The site on the nitrogen regulatory protein P-II posed a mixed chemical problem: a binder had to cover exposed leucines and prolines while accommodating the arginines, aspartate and histidine around them. All structures and binding outcomes here were predicted computationally, and none was measured.

Target sequence: MNSTARRKKVEILADQPLVRRIVEVVKRCGVTGWTVLPVAAGGGRLNAWSDDQIAGASAKALVFTITTETHAGELVEALTPLLDSHGLLVWVTDVEVIRPERF

Starting minibinder, 93 residues: GLTELYSSRRQRDDGTVEAQADLRDDDNNEYVIVLHAVPRDDGLYDARIRVYQWTVNASDRIVGARAVERTLSDVPDPAALAANLRSWTALVQ

The predicted pose of the binder on its target:
């Protein structure tokens, strides 16, 4: 039976042009791994968008990391100034990880 | 002065021109500038320029941020806009 532990998954939905800089913020918070997923399409209550219908900064990407509670808190705090002005969506999920020393 | 950290340019199959520049100035401001120019049937373009800006303090933490967008009609040469994205830092100061 593999060892397990609880960790925090932080997900950041952002305009694609911001991804490179967001990854730098993630790295500064002591996070050792991250993943970037291109977003094929999405929508909100008033708007819809897709990568086939790129209109300026409407294309999105999802950056995520799985990390400790402490590093997740630092990451959320570091991104806070961007939430309104740069339109980031950030959320945190509790996850159980296998072989937790890798996180 | 402005230091370029990253740039990219491409033209899509439909003729849309996209460009990006990431910049840093001597006052700890960082910028991401994006051009999206869509061709029209008359050979001109309708373009959007978006400037994202933030300031970092001595501890490398973000302490201020703003974003501005401008639209331009009847653009004859989006490649010239793409080559000069750095001029748009003036929109955020």
């Amino acid at each position: 039976m593999n060892s397990t532990a609880r960790r925090k998954k932080v997900e950041i939905l952002a305009d694609q042009p911001l991804v490179r800089r967001i990854v730098e913020v993630v790295k500064r918070c002591g996070v050792t791994g991250w993943t970037v997923l291109p977003v094929a399409a999405g929508g909100g209550r008033l708007n819809a968008w897709s990568d086939d219908q790129i209109a300026g900064a409407s294309a999105k990407a999802l950056v995520f990391t799985i990390t400790t509670e402490t590093h997740a808190g630092e990451l959320v705090e570091a991104l806070t100034p961007l939430l309104d002005s740069h339109g980031l969506l950030v959320w945190v999920t509790d996850v159980e990880v296998i072989r937790p020393e890798r996180f | 002065g402005l230091t370029e950290l990253y740039s990219s340019r491409r033209q899509r199959d439909d003729g849309t021109v996209e460009a990006q520049a990431d910049l840093r100035d001597d006052d700890n401001n960082e910028y991401v500038i994006v051009l999206h120019a869509v061709p029209r049937d008359d050979g001109l373009y309708d373009a959007r320029i978006r400037v994202y800006q933030w300031t970092v303090n001595a501890s490398d933490r973000i302490v201020g941020a703003r974003a501005v967008e401008r639209t331009l009609s009847d653009v004859p040469d989006p490649a010239a806009l793409a080559a000069n994205l750095r001029s748009w830092t003036a929109l955020v100061q």

The starting binder laid a β-sheet across target P17 and L18, with a loop reaching toward target R28, P81 and L82. Each variant was made from the best design so far, called the parent. All substitutions were in the binder.

## Variant 1: Y52Q

Binder Y52, on strand 4, hydrogen-bonded to target D15 and lay against D15, L18 and H86. For this binder, Y52Q was predicted to hinder binding. Glutamine still met target L18 and H86 but lost D15, suggesting that the tyrosine ring was needed to carry a donor out to the carboxylate.

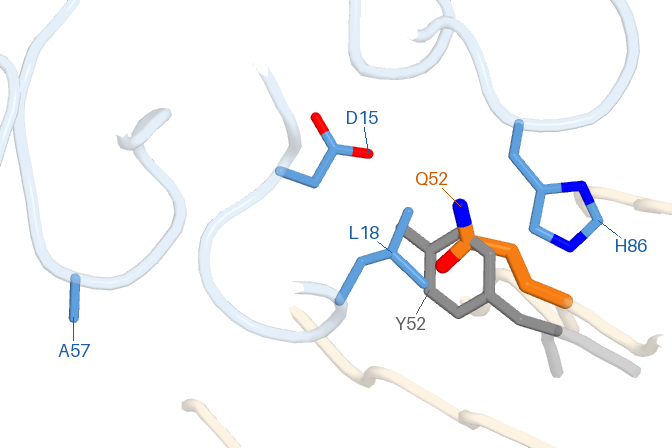
Y52Q, with the old side chain in gray, the new one in orange, and target D15, L18, A57 and H86 in blue. In every panel, a dashed line is a polar contact in that particular model; the text follows the consensus of the predictions, so the two can differ.

## Variant 2: Y6M/R12D/Q20M/A67E

Binder Y6 rested on target R20, and binder Q20 hydrogen-bonded to the backbone of target P17. Binder R12 had no stable partner, while A67 grazed target S85 and H86. The set underperformed the parent in predicted binding. The methionines largely gave up the old contacts, which may have outweighed new bonds from binder D22 and L23 to target R21.

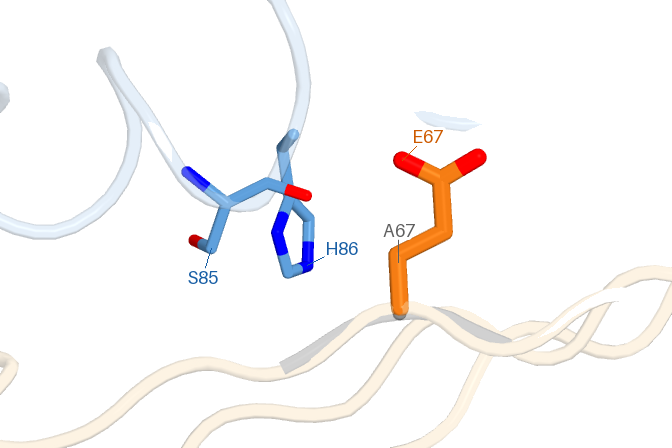
A67E beside target S85 and H86.

## Variant 3: Q20F/H36V/W54Y/A67H

Binder W54, on strand 4, sat among target L18, R21, L82 and H86. Binder Q20 held target P17, H36 met target A55, and A67 lay near target S85 and H86. With these substitutions, predicted binding was far lower. The binder could not be placed reliably, so no single change could be blamed.

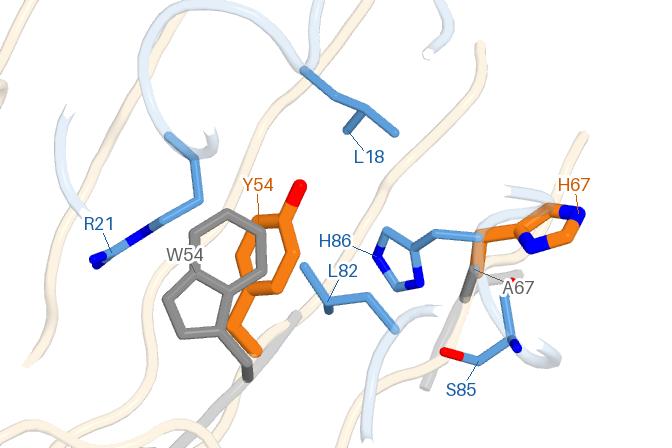
W54Y and A67H with target L18, R21, L82, S85 and H86.

## Variant 4: R66H

Binder R66, on strand 5, only brushed target S85 and H86. The R66H variant and the parent were predicted to bind about equally. Histidine stayed just as peripheral, so neither side chain seemed to contribute much, and the parent was retained.

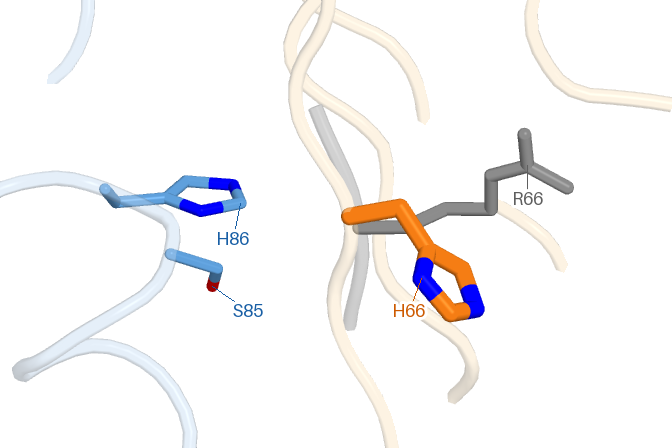
R66H near target S85 and H86.

## Variant 5: D60G

In the binder's loop, D60 lay against target R28 and formed a salt bridge with it. D60G helped predicted binding, and this variant became the parent. The glycine backbone hydrogen-bonded to target R28, while binder D22 lost its salt bridge to target R20. Glycine's flexibility may have let the loop present its main chain to the arginine.

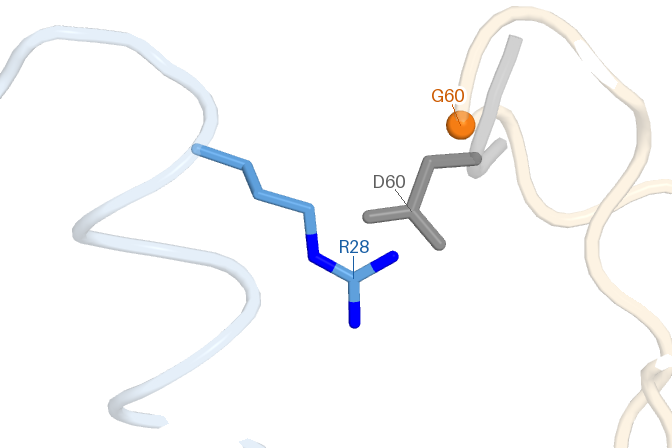
D60G beside target R28.

## Variant 6: I62K

The binder's loop residue I62 covered target P81 and L82. I62K fell short of the parent in modelled binding. Lysine reached target V25 and L82 but left P81 and brought its charge near R28, probably an unfavorable fit for a nonpolar patch beside an arginine. Target R21 also switched salt-bridge partners, from binder E30 to D22.

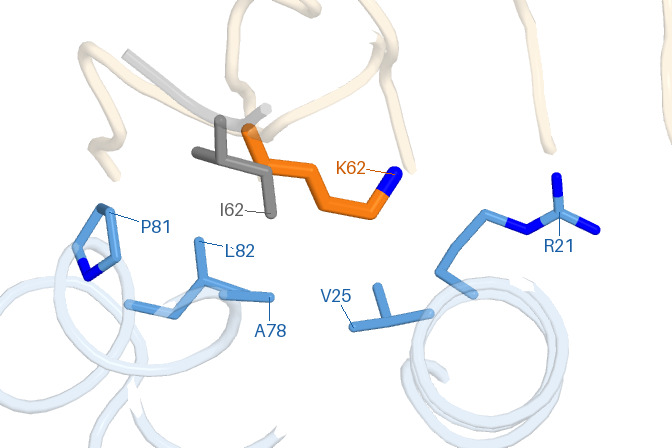
I62K among target R21, V25, A78, P81 and L82.

## Variant 7: Y6E/D22A/A65N/A67K

Binder Y6 leaned on target R20, and D22 skimmed target R20 and R21. On strand 5, A65 and A67 lightly touched the target helix around S85. For this set, computed binding was far lower. Yet binder E6 paired with target R20, N65 hydrogen-bonded to target P81 and S85, and K67 met target H86. These gains perhaps mattered less than losing binder Q20's hydrogen bond to target P17 and binder V32's contact with target L18.

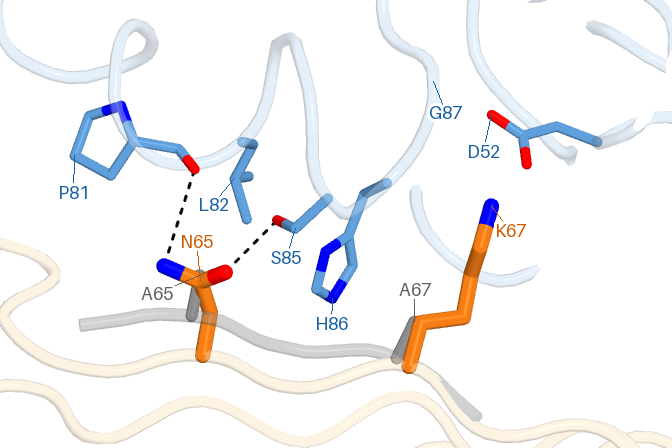
A65N and A67K with target P81, L82, S85 and H86.

## Variant 8: I62L

This substitution moved the branch point of binder I62, which spanned target P81 and L82. The variant was predicted to bind more weakly than the parent. Leucine kept target L82 but lost P81, and binder V32 slipped off target L18. Shape, as well as hydrophobicity, appeared to matter here.

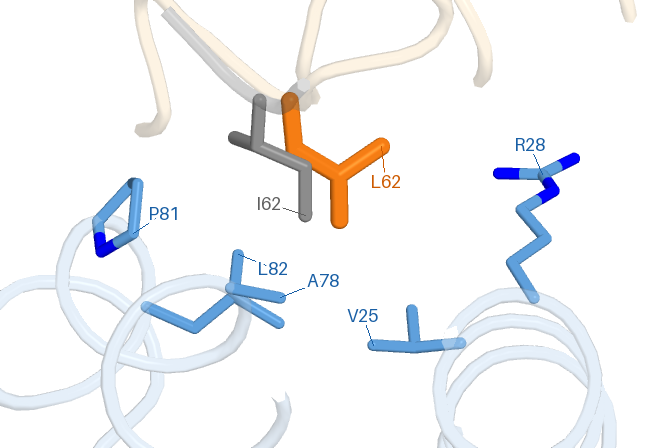
I62L among target V25, R28, A78, P81 and L82.

## Variant 9: Y6F/R12Y/E18K/Q53E

Binder Y6 contacted target R20, and E18 hydrogen-bonded to the backbone of target G56. Binder R12 grazed target A55 and G56, as Q53 did target H86. The set was roughly neutral for predicted binding and was not kept. Binder F6 still rested on target R20, while the other new residues made little or no contact. The tyrosine hydroxyl and the bond to target G56 both looked dispensable.

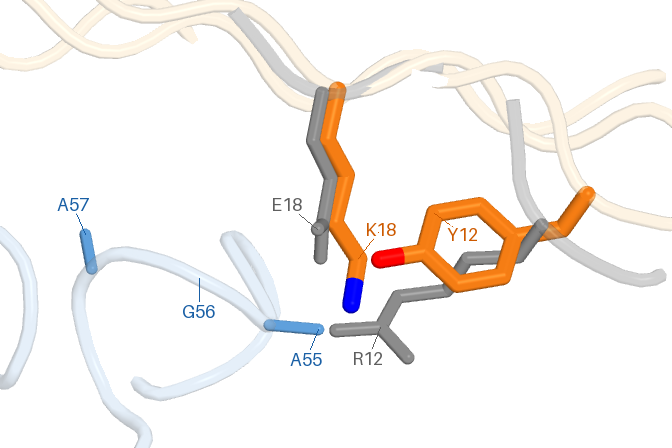
E18K and R12Y near target A55, G56 and A57.

## Variant 10: W54E

In this parent, binder W54 lay against target R21, L82 and H86. W54E outperformed the parent in predicted binding and was carried forward with D60G. Glutamate still touched target R21 and L82, adding a salt bridge to R21 and a hydrogen bond to H86. A carboxylate probably suited these polar neighbors better than an indole did. Elsewhere, binder D22 regained target R20, and binder E30 sat near the like charge of target E24.

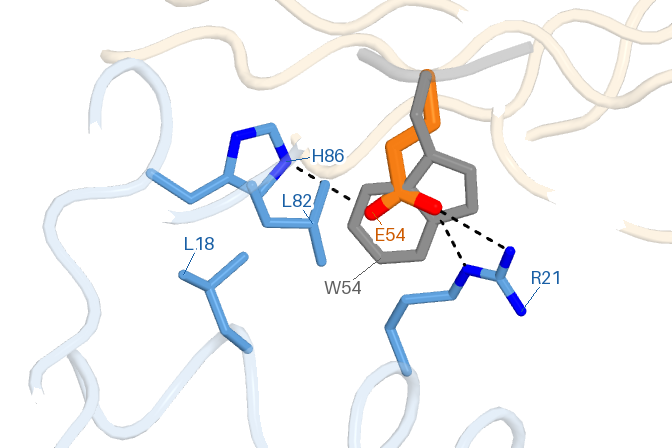
W54E among target L18, R21, L82 and H86.

## Variant 11: P76A

Binder P76 occupied a loop with no lasting target contact. For P76A, predicted binding was essentially steady, and the parent stayed. Alanine made no contact either, as expected away from the interface.

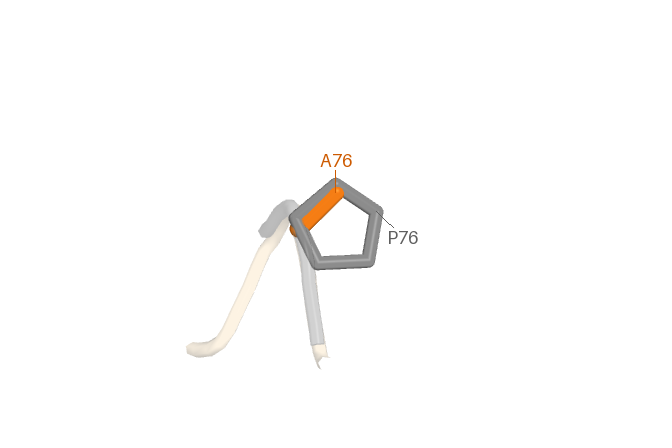
P76A, with no target residue close enough to show.

## Variant 12: G64A

Binder G64, on strand 5, had no consistent partner on the target. The variant was predicted to bind about as well as the parent and was not adopted. Alanine also found no partner, and a new salt bridge from binder R61 to target E77 brought no evident benefit.

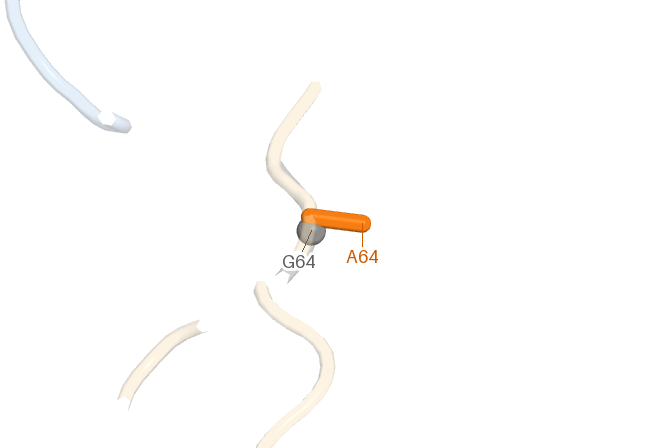
G64A, with no target residue within drawing range.

## Variant 13: E30I/G64A/A65G/V92A

Binder E30, on strand 3, formed a salt bridge with target R21 but lay near target E24. Binder A65 skimmed target P81, L82, S85 and H86, while binder G64 and the helical V92 had no stable contacts. Together the substitutions helped predicted binding, and all four entered the parent.

Binder I30 now lay along target R21, and the other new residues touched the target faintly or not at all. Binder Y52 regained close contact with target D15, although binder D22 and R50 lost their salt bridges. Relief of repulsion from target E24 was a plausible cause, but E30I was never tried alone.

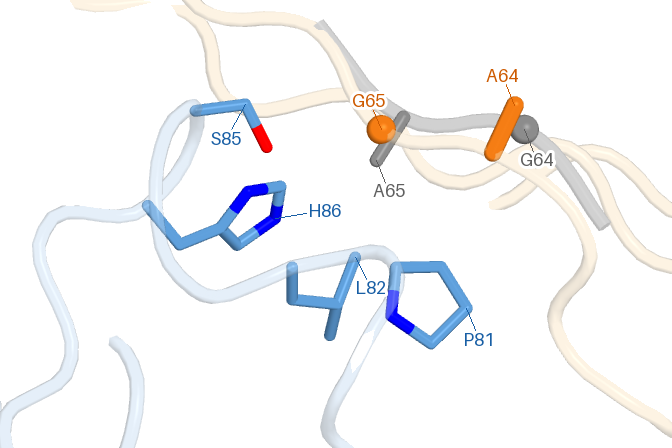
A65G and G64A beside target P81, L82, S85 and H86.

## Variant 14: E18Q/I62M/A64K/E69R

Binder I62 covered target P81 and L82, which binder A64 brushed, while binder E18 and E69 had no steady partners. The set underperformed the parent in computed binding. Methionine kept only target L82, echoing the loss of P81 with lysine and leucine. That may have outweighed new contacts, including binder Q18 with target A57 and a backbone hydrogen bond between binder G65 and target P81.

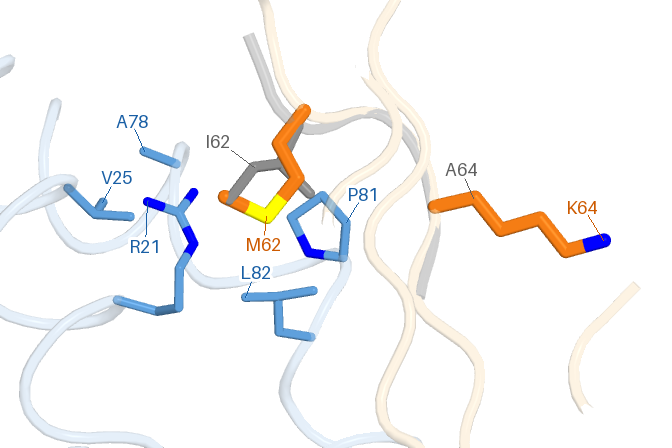
I62M and A64K with target R21, V25, A78, P81 and L82.

## Variant 15: R12G/V34M/E54Q/G60T

Binder V34 sat on target P17, and E54 paired with target R21 while touching L82. Binder G60 now only grazed target R28, and binder R12 was unengaged. For this set, predicted binding was far lower, and no dependable arrangement of the complex emerged. Neutralizing the glutamate, crowding the proline or stiffening the loop could each have contributed.

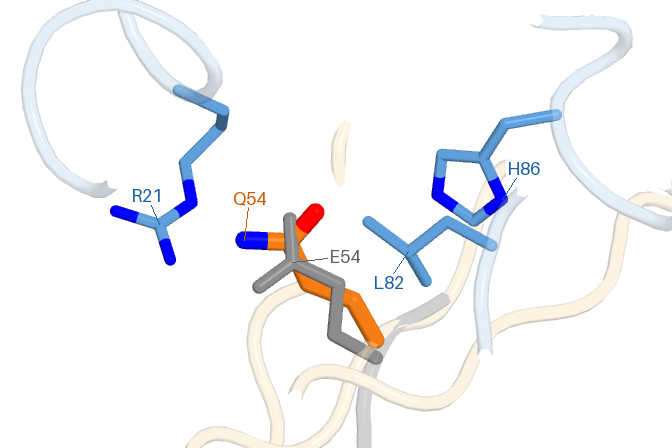
E54Q, overlaid on the parent's pose, with target R21, L82 and H86.

## Variant 16: V32N/R50M/R61H/A64L

Binder V32, on strand 3, covered target P17 and L18. Binder R50, R61 and A64 made only glancing contacts along the target helix from E77 to S85. The variant was predicted to bind far more weakly than the parent. Its placement was too uncertain to read contacts, though a polar asparagine on a nonpolar patch was a reasonable suspect.

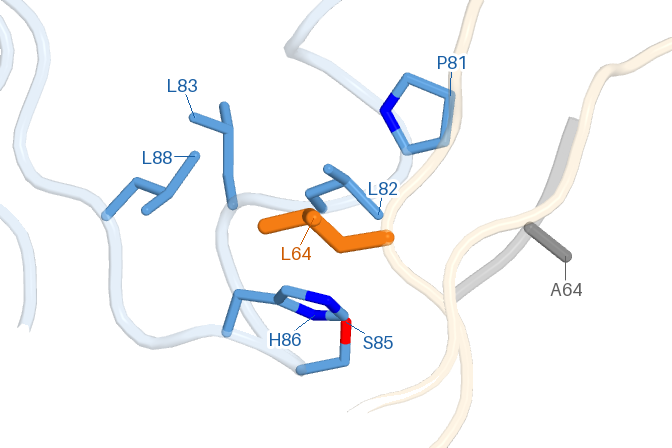
A64L, overlaid on the parent's pose, with target P81, L82, L83, S85, H86 and L88.

## Variant 17: A67V

Binder A67 lay at the fringe of target S85. A67V was about neutral for predicted binding and was not kept. Valine reached target H86 and binder R50 regained its salt bridge to target D15, but neither contact seemed to add much.

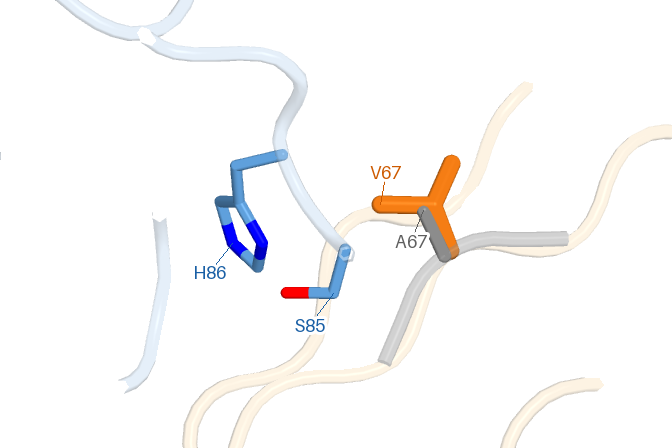
A67V beside target S85 and H86.

## What the target wants

The best design was variant 13, carrying E30I/W54E/D60G/G64A/A65G/V92A. It was predicted to bind far better than the starting design, with a confidently modelled interface.

Final sequence: GLTELYSSRRQRDDGTVEAQADLRDDDNNIYVIVLHAVPRDDGLYDARIRVYQETVNASGRIVAGRAVERTLSDVPDPAALAANLRSWTALAQ

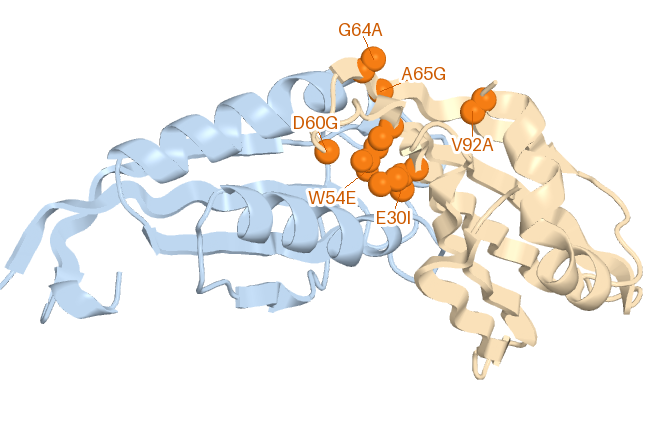
The final complex, with the target in pale blue, the binder in pale orange, and side chains that differ from the start as orange spheres.

The predictions favored compact, β-branched side chains over the target's nonpolar patches: binder V32 and V34 at target P17 and L18, and binder I62 across target P81 and L82. They favored tyrosine at binder position 52 to reach target D15. The best design also kept binder Q20 bonded to the backbone of target P17, and an aromatic ring at binder position 6 against target R20.

Around target R21, the preferred pairing was glutamate at binder position 54 and isoleucine at 30. Near target R28, it was glycine at binder position 60, with neighboring S59 supplying the backbone hydrogen bond in the final complex. Evidence for binder positions 6, 20, 30, 32 and 34 was less direct, since they changed only in combination.

The predictions argued against lysine or even leucine at binder position 62, glutamine at 52 and, more tentatively, an acid near target E24. Extra polar contacts at the rim did not compensate when the hold on target P17 and L18 loosened.